Client: The target is large ribosomal subunit protein bL27 from Candidatus Roizmanbacteria: MAHTKSQKAAKGNKDSQSKRLGIKLYGGETARAGNVIVRQRGMTFKSGVGTYLSKDYTLHAEVDGEVQYITKRGRKYVTVSTPK

The starting nanobody is: QVKLQESGGGLVQPGGSLRLSCASSVPISKFYAMGWYRQAPGKQRELVAGIDYYGETKYADSVKGRFTISRDDAKNTVFLQMNSLTTEDTAVYYCNAFSISRSSVGDYWGQGTQVTVSS

Modelled complex:
């Protein structure tokens, strides 16, 4: 019955299973296309101009530009636009 | 209604330190994120440091390693510890917070506190 066991099978390969949620680029910061702006688990922030949502609700910059968090009708959107 | 009040600004010599405080009239646990921005004469307002409700912090490259943002939920206050100050840090510093709750959505700004680094 008793198994002389190696501890190797019980551990050693645990990967980080979760990405840390939250804001990765604040308003006024510069983004490059593809950059993560917000990691979220739902549409806490909605996609605005110059951004896109991935399947896991992560918001990404679609273009290079400046990040802005704007409010429209009680909802928060994230936009990226070229500096002017 | 939400009110943010900055304090701790002033005149300091290069190499010196200051600690800014931002007191909130409501529990800061209600905010999605809080942060510090600064604006120097003739420049656009820029992020200095942010802290979100997950506890993740972010710093502008120009202040990384010198400034530390922290929060004290019991005191309803966010702090910015500023060390090794240079003249390039001279600006008005603004506290910012925003909420995304269904009952309260909005951006809130303090009135600003002047930081002047001068020999």
């Amino acid at each position: 019955m008793a198994h002389t066991k190696s501890q190797k099978a019980a551990k050693g390969n645990k990967d980080s299973q979760s990405k840390r949620l939250g804001i990765k680029l604040y308003g006024g910061e510069t983004a490059r296309a593809g950059n993560v702006i917000v990691r979220q688990r739902g549409m806490t922030f909605k996609s605005g101009v110059g951004t896109y949502l991935s399947k896991d609700y992560t918001l990404h910059a679609e273009v290079d530009g400046e990040v802005q968090y704007i409010t429209k009708r009680g909802r928060k959107y994230v936009t990226v636009s070229t500096p002017k | 209604q939400v009110k943010l009040q900055e304090s701790g600004g002033g005149l300091v010599q290069p190499g010196g330190s200051l600690r800014l405080s931002c007191a909130s009239s409501v529990p800061i646990s209600k905010f999605y994120a809080m942060g510090w921005y600064r604006q120097a004469p003739g420049k656009q307002r820029e992020l200095v440091a942010g802290i979100d409700y997950y506890g993740e912090t972010k710093y502008a490259d120009s202040v990384k390693g010198r400034f530390t943002i922290s929060r004290d939920d019991a005191k309803n206050t966010v702090f910015l510890q500023m060390n090794s100050l240079t003249t390039e840090d001279t600006a008005v510093y603004y506290c910012n917070a925003f909420s995304i709750s269904r009952s309260s959505v909005g951006d809130y700004w303090g009135q600003g506190t002047q930081v002047t680094v001068s020999s």

Consultant: All structures and binding effects here are predicted rather than measured, and may be mistaken.

Client: Numbering each chain sequentially, is Y32H/I51L/Y54L in the binder expected to enhance or reduce affinity?

Consultant: It is expected to reduce it. In CDR1, H32 keeps the tyrosine's contact with target F45 but loses I23. In CDR2, L54 keeps target L21 but loses G22, while L51 preserves a backbone hydrogen bond to target Y26. The tyrosines probably cover this surface better, so the starting design remains the current lead.

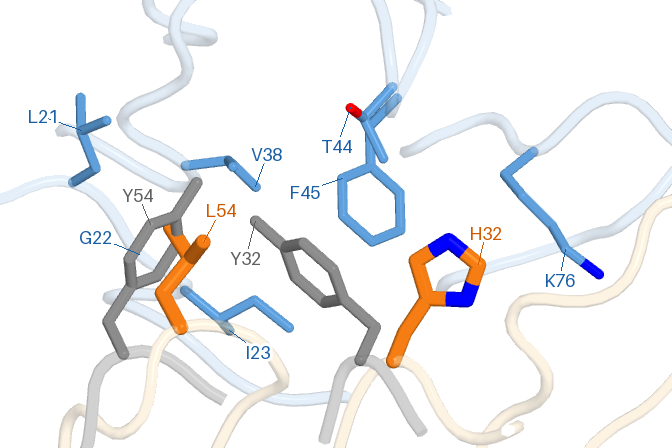
Y32H and Y54L near target L21, G22, I23 and F45, with old side chains gray, new ones orange and target residues blue. The close-ups each come from a single predicted structure, whose polar contacts are dashed; the description keeps to bonds found in a majority of the models.

Client: Does G50Q/Y54K/F98L retain, exceed or fall short of the current lead's binding?

Consultant: It is predicted to fall far short, with no reliable placement on the target. In the lead, G50 grazes target Y26, Y54 covers target L21 and G22, and F98 in CDR3 rests against target I23, F45 and K76. Crowding at 50 or losing either ring could be responsible.

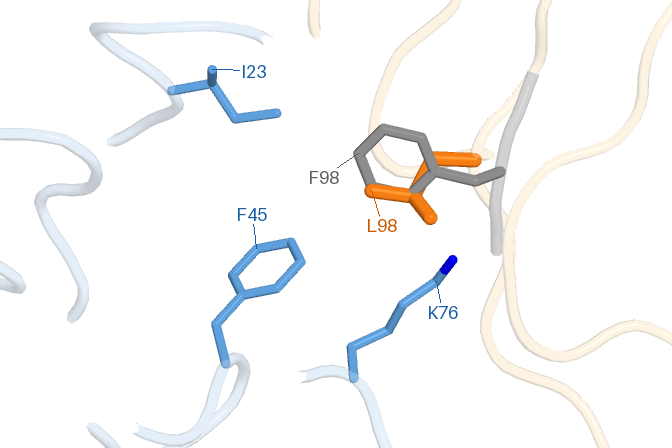
F98L on the earlier pose, beside target I23, F45 and K76.

Client: Would K58Q/I100H/V105D outcompete the current lead?

Consultant: No, it is predicted to lose badly, and its pose is uncertain. K58Q removes the CDR2 charge that pairs with target E29. In CDR3, polar side chains replace I100, which lies against target T44, F45 and K76, and V105, which meets target G74. Both charge pairing and nonpolar packing plausibly suffer.

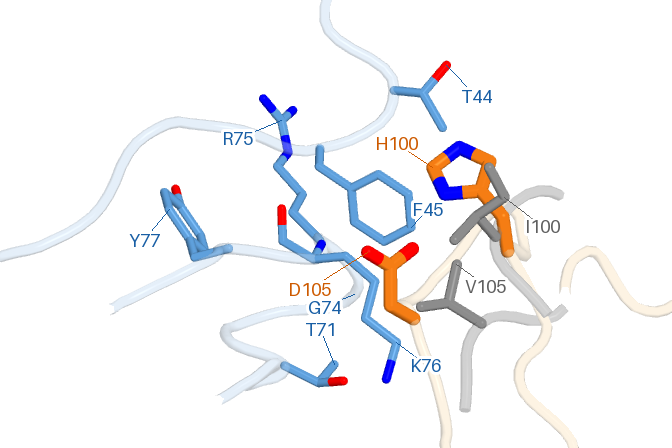
I100H and V105D on the earlier pose, near target T44, F45, G74 and K76.

Client: Should Y32R/G50D/F98L raise or lower affinity?

Consultant: It is expected to lower it sharply, and no dependable pose emerges. The candidate gives up both rings that meet target I23 and F45, and adds a charge close to target Y26. Charged groups probably suit those nonpolar surfaces poorly.

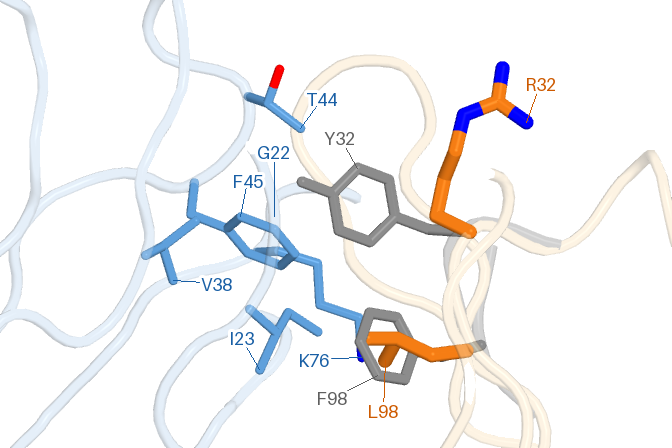
Y32R and F98L on the earlier pose, near target I23, F45 and K76.

Client: How does G50D/F98Y/D107Y compare with the current lead?

Consultant: Its predicted binding falls far short, again without a trustworthy pose. F98Y adds a hydroxyl to a ring beside target I23 and F45, and D107Y enlarges a CDR3 residue that only brushes target Y69 and K76. Replacing binder G50 is a recurring suspect, though other swaps accompany it each time.

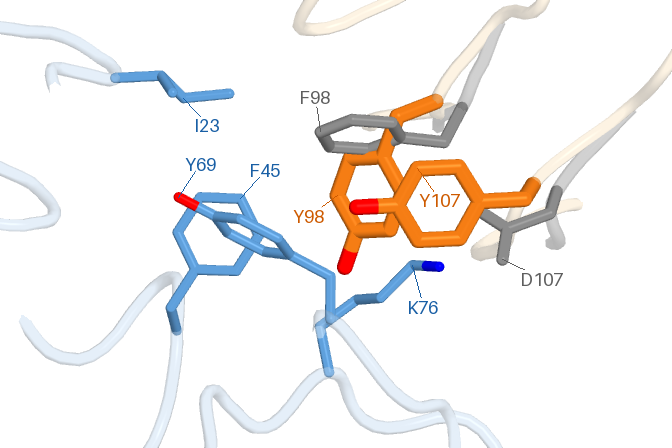
F98Y and D107Y on the earlier pose, with target I23, F45, Y69 and K76.

Client: Would D107N alone outcompete the current lead?

Consultant: Yes, it is predicted to, and it becomes the current lead. The neutral N107 has no lasting target contact, but the binder shifts. Its Y32 leaves target F45 and hydrogen-bonds to the L21 backbone, Y54 trades target L21 for R20, framework Y37 meets target G28, and I51 loses its bond to target Y26. The benefit seems indirect.

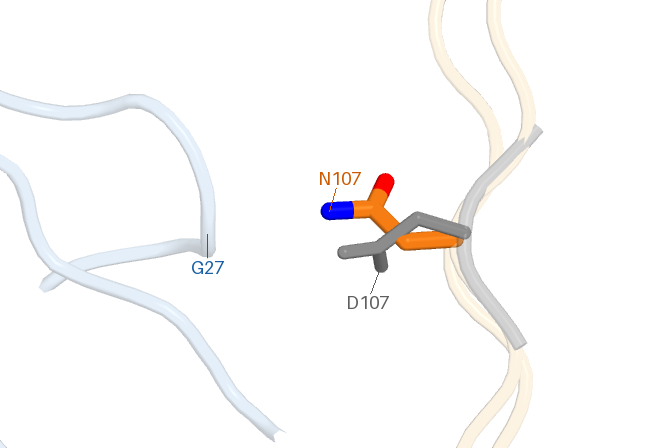
D107N near target G27, with the old binder laid onto the new pose.

Client: Is F98H likely to enhance or reduce affinity?

Consultant: It is expected to reduce it greatly. F98 now touches target I23 and Y69, whereas histidine keeps only Y69. The pose moves, restoring binder I51's bond but breaking Y32's and separating I100 from target K76. This single swap suggests that a polar ring fits poorly at 98.

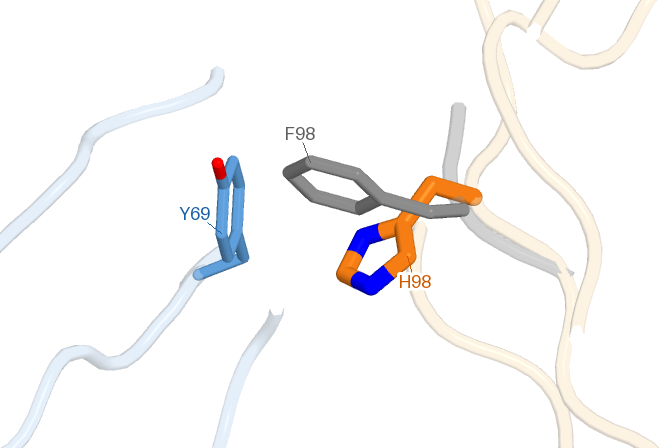
F98H beside target Y69, with the old binder laid onto the new pose.

Client: Does V105Y match, exceed or fall short of the current lead?

Consultant: It falls short in the prediction. Valine sits against target Y69, I70 and K76, with a backbone bond to T71. Tyrosine adds target F45 and bonds to the Y77 backbone, but the T71 bond goes, as do the backbone bonds from binder S101 and R102 to target K76. Its bulk may displace the rest of CDR3.

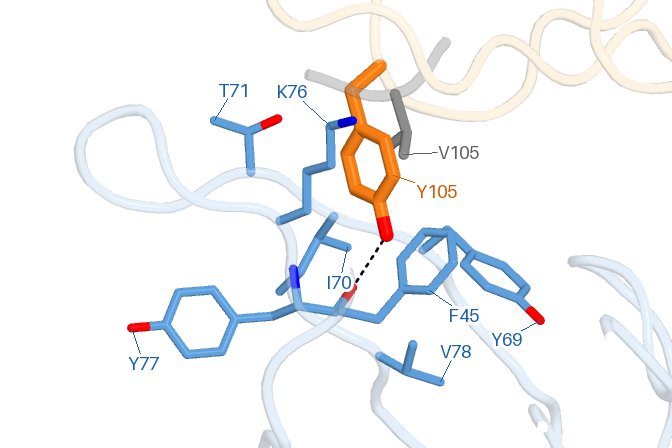
V105Y among target F45, Y69, I70, T71, K76 and Y77.

Client: Would S103Y beat the current lead to the target?

Consultant: Plausibly not; they are predicted to be evenly matched. Either side chain at this CDR3 position touches target G74, and the ring finds no extra partner. The swap is not kept.

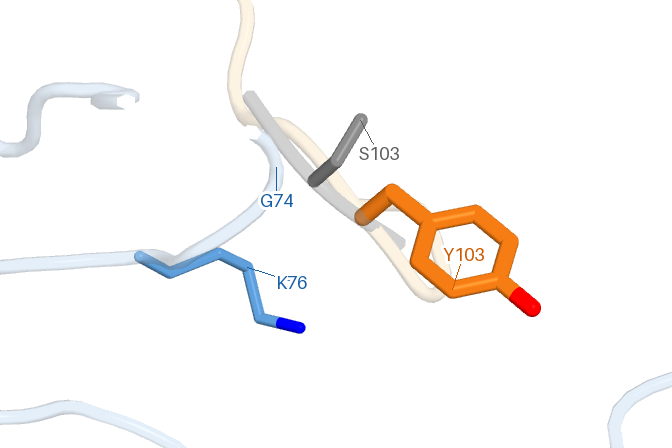
S103Y near target G74 and K76.

Client: What should F98M/I100V/S104A do to affinity?

Consultant: It is expected to enhance it, making this the current lead. M98 keeps target Y69 and releases I23, V100 keeps target F45 and K76 and releases L21, and A104 eases off target T71. The binder shifts, giving up the contacts gained with D107N. Its Y32 returns to target F45, and I51 and D52 bond to target Y26 and I23 respectively. A slimmer CDR3 may let the other loops settle, but no single swap can take the credit.

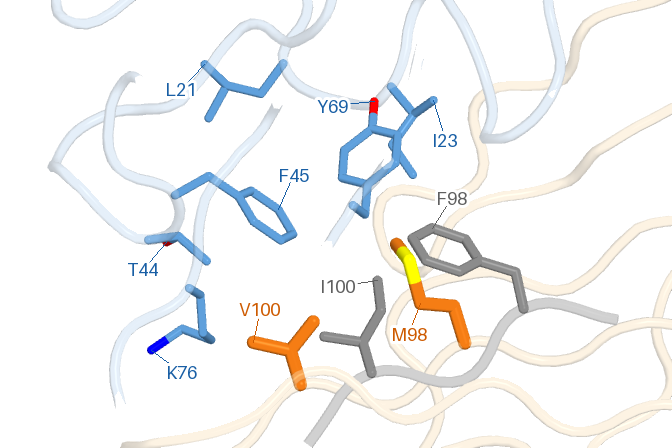
I100V and F98M among target L21, I23, F45, Y69 and K76.

Client: Does I51V/Y54H/V105I retain, exceed or trail the current lead's binding?

Consultant: It is predicted to retain it, so the lead stays. V51 still bonds to target Y26, as suits an interaction made through the binder's backbone. H54 keeps target L21 but loses G22. I105 leaves target F45, Y69 and I70 and lies along T71, G74, R75 and K76. Gains and losses may cancel.

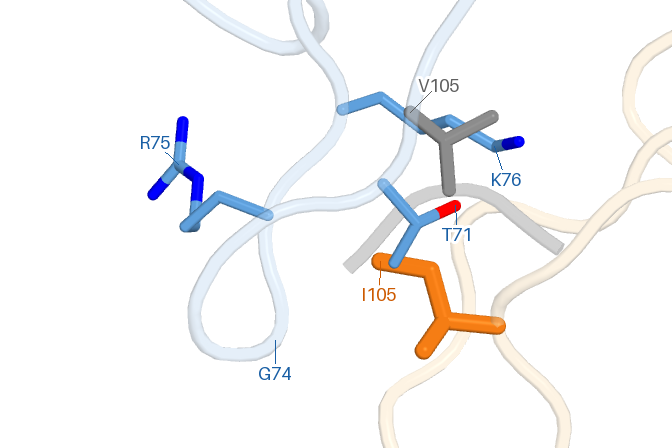
V105I near target T71, G74, R75 and K76, with the old binder laid onto the new pose.

Client: Would Y32F/K58F/M98F outcompete the current lead?

Consultant: No, it is predicted to lose heavily, with no credible pose. K58 pairs with target E29 and hydrogen-bonds to the K24 backbone, and phenylalanine can do neither. That is a likely cost, though removing binder Y32's hydroxyl or restoring the ring at 98 could contribute.

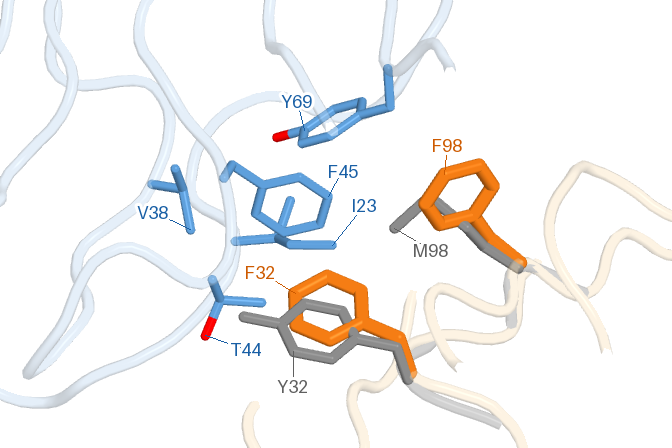
Y32F and M98F on the earlier pose, near target I23, F45 and Y69.

Client: Is S29T/Y53K/S103T expected to strengthen or weaken binding?

Consultant: It is expected to strengthen it, and all three swaps pass into the current lead. Binder positions 29 in CDR1 and 53 in CDR2 have no persistent target contact before or after, and T103 touches target G74 as serine does. The contacts don't explain the gain.

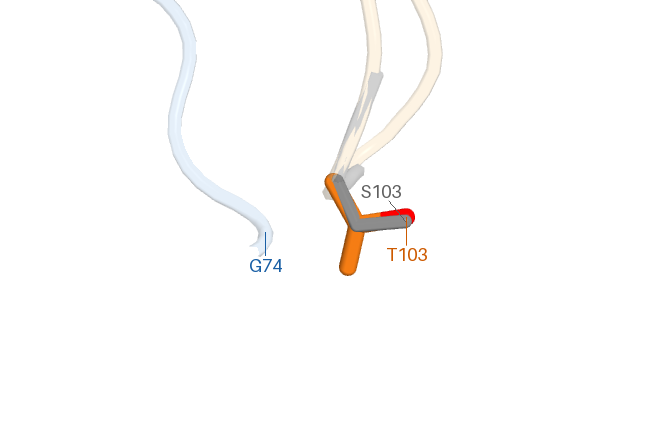
S103T beside target G74.

Client: Where does Y54Q/K58Y/T103D stand against the current lead?

Consultant: Its predicted binding falls far short. Q54 lets go of target L21 and G22. Y58 keeps target Y26 and bonds to the I23 backbone, but forfeits the E29 salt bridge and K24 bond. Binder D52 loses its own bond to target I23. Since D103 still meets target G74, the CDR2 swaps seem the likelier cause.

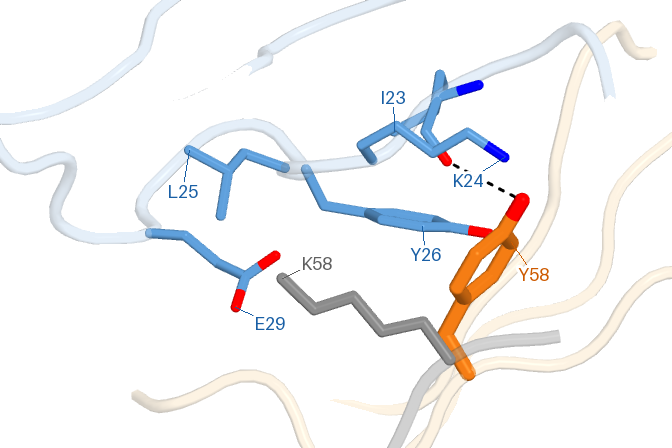
K58Y among target I23, K24, Y26 and E29.

Client: Would S101F win out over the current lead?

Consultant: Plausibly not; the prediction has them level, and the lead is unchanged. This CDR3 residue bonds to target K76 through its backbone, which either amino acid can supply. Binder A33 loses contact with target Y26 at no apparent cost.

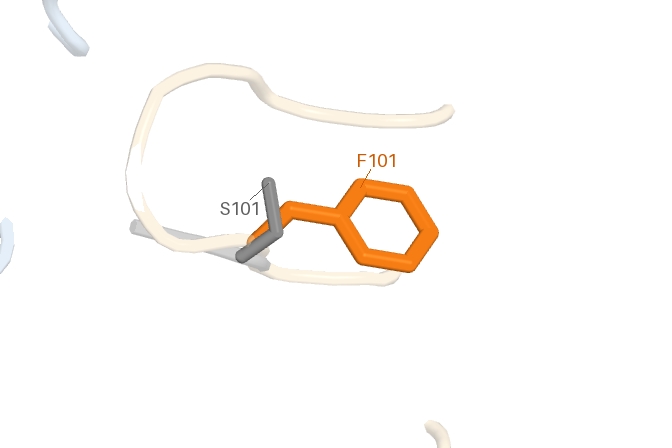
S101F, with no target residue close enough to draw.

Client: Should M98F/V100I/T103S enhance or reduce affinity?

Consultant: It is expected to reduce it sharply, although each swap restores a starting residue. F98 reaches target I23, Y26 and G27 as well as Y69, and I100 also reaches target I23, while S103 leaves target G74. Meanwhile binder Y32 loses target F45, and binder I51 and D52 lose their hydrogen bonds. The larger side chains seem to gain contact at the other loops' expense.

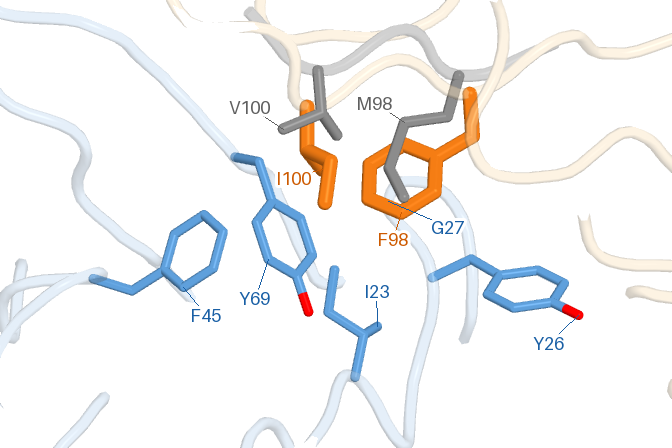
M98F and V100I near target I23, Y26, F45 and Y69, with the old binder laid onto the new pose.

Client: Does R102T retain, exceed or fall short of the current lead's binding?

Consultant: It is predicted to retain it, and is not carried forward. The backbone bond to target K76 survives, and neighbouring binder T103 gains a backbone bond with target R75. Arginine's charge appears dispensable in this part of CDR3.

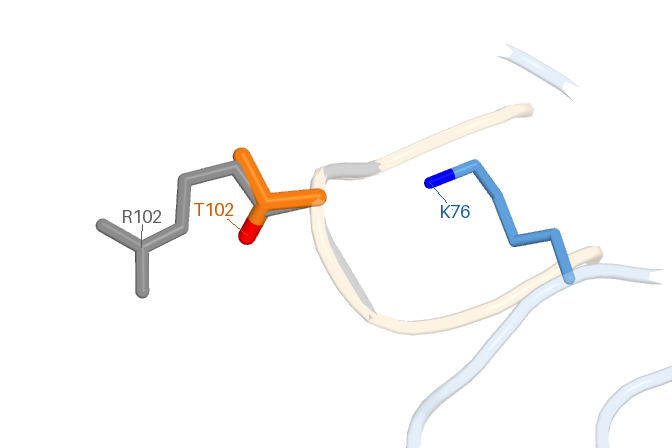
R102T beside target K76.

Client: Would Y32F/Y54W/A104P outcompete the current lead?

Consultant: No, it is predicted to lose. F32 adds target T44 to I23 and F45, W54 keeps target L21 and G22, and P104 loses alanine's faint contact with target T71 and K76. Despite some added packing elsewhere, the bonds from binder D52 to target I23 and from binder S101 to target K76 disappear. Proline may constrain CDR3, but its effect isn't isolated.

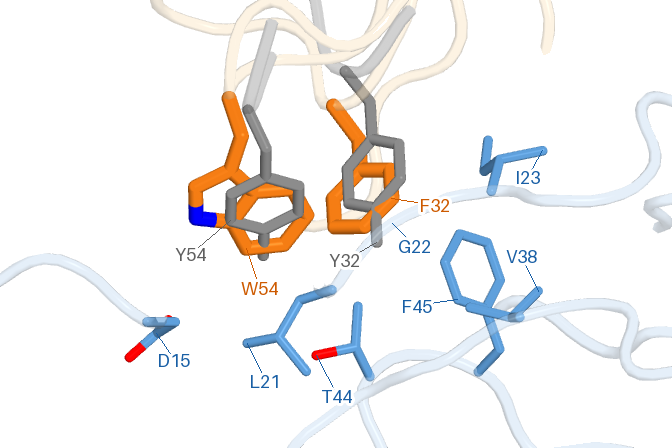
Y32F and Y54W near target L21, G22, I23, T44 and F45.

Client: Is Y32S/G50A/D52E expected to raise or lower affinity?

Consultant: It is expected to lower it greatly. S32 loses target I23 and F45 and merely skims G22. A50 presses on target Y26, while the longer E52 fails to reproduce aspartate's bond to the target I23 backbone. Binder I51's bond and Y54's packing also go, suggesting that CDR2 no longer seats closely.

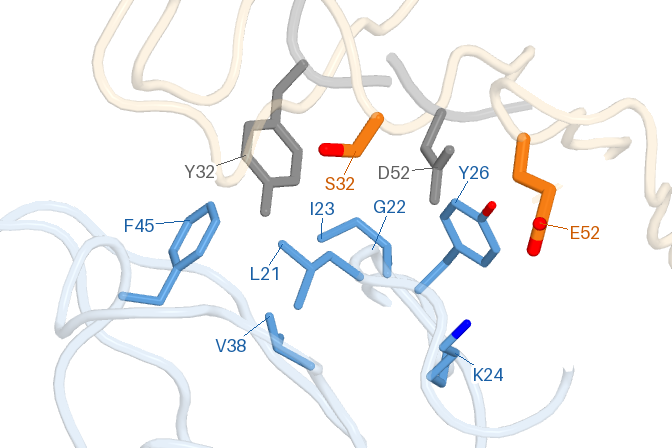
D52E and Y32S near target G22, I23, K24, Y26 and F45.

Client: Which design comes out best overall?

Consultant: The one carrying S29T/Y53K/F98M/I100V/S103T/S104A/D107N. It has a confidently modelled interface and is predicted to bind far better than the start: QVKLQESGGGLVQPGGSLRLSCASSVPITKFYAMGWYRQAPGKQRELVAGIDKYGETKYADSVKGRFTISRDDAKNTVFLQMNSLTTEDTAVYYCNAMSVSRTAVGNYWGQGTQVTVSS

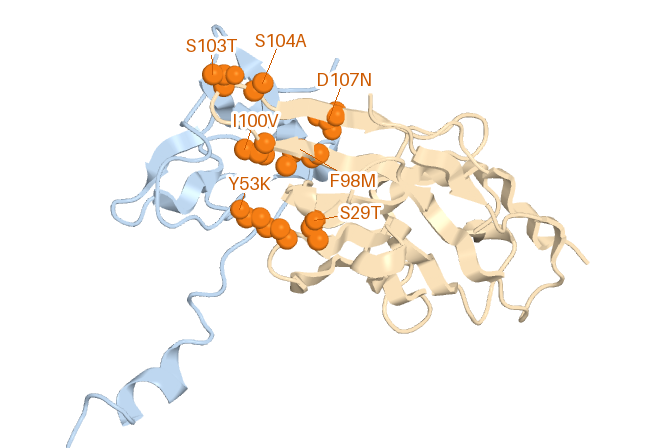
The whole final complex, with the target pale blue, the binder pale orange and side chains that differ from the start as orange spheres.

Client: What does this target want from a binder?

Consultant: The predictions favor a CDR2 that closely follows the target from R20 to E29. Binder E56 and K58 supply opposite charges for target R20 and E29, a short D52 bonds to the target I23 backbone, and Y54 covers target L21 and G22. Nearby, binder Y32 lays its ring across target I23 and F45, A33 and L47 meet target Y26, and Y37 bonds to the target G27 backbone.

In CDR3, they favor moderately sized nonpolar side chains, M98, V100 and V105, against the patch formed by target F45, Y69 and K76, along with asparagine over aspartate at 107. Binder positions 101 and 102 bond through their backbones and, like 103, tolerate quite different side chains.

They disfavor histidine at 98 and tyrosine at 105. With less certainty, because those swaps come in groups, they also disfavor replacing binder Y32, G50 or K58. Extra packing is best avoided when it costs the hydrogen bonds around it.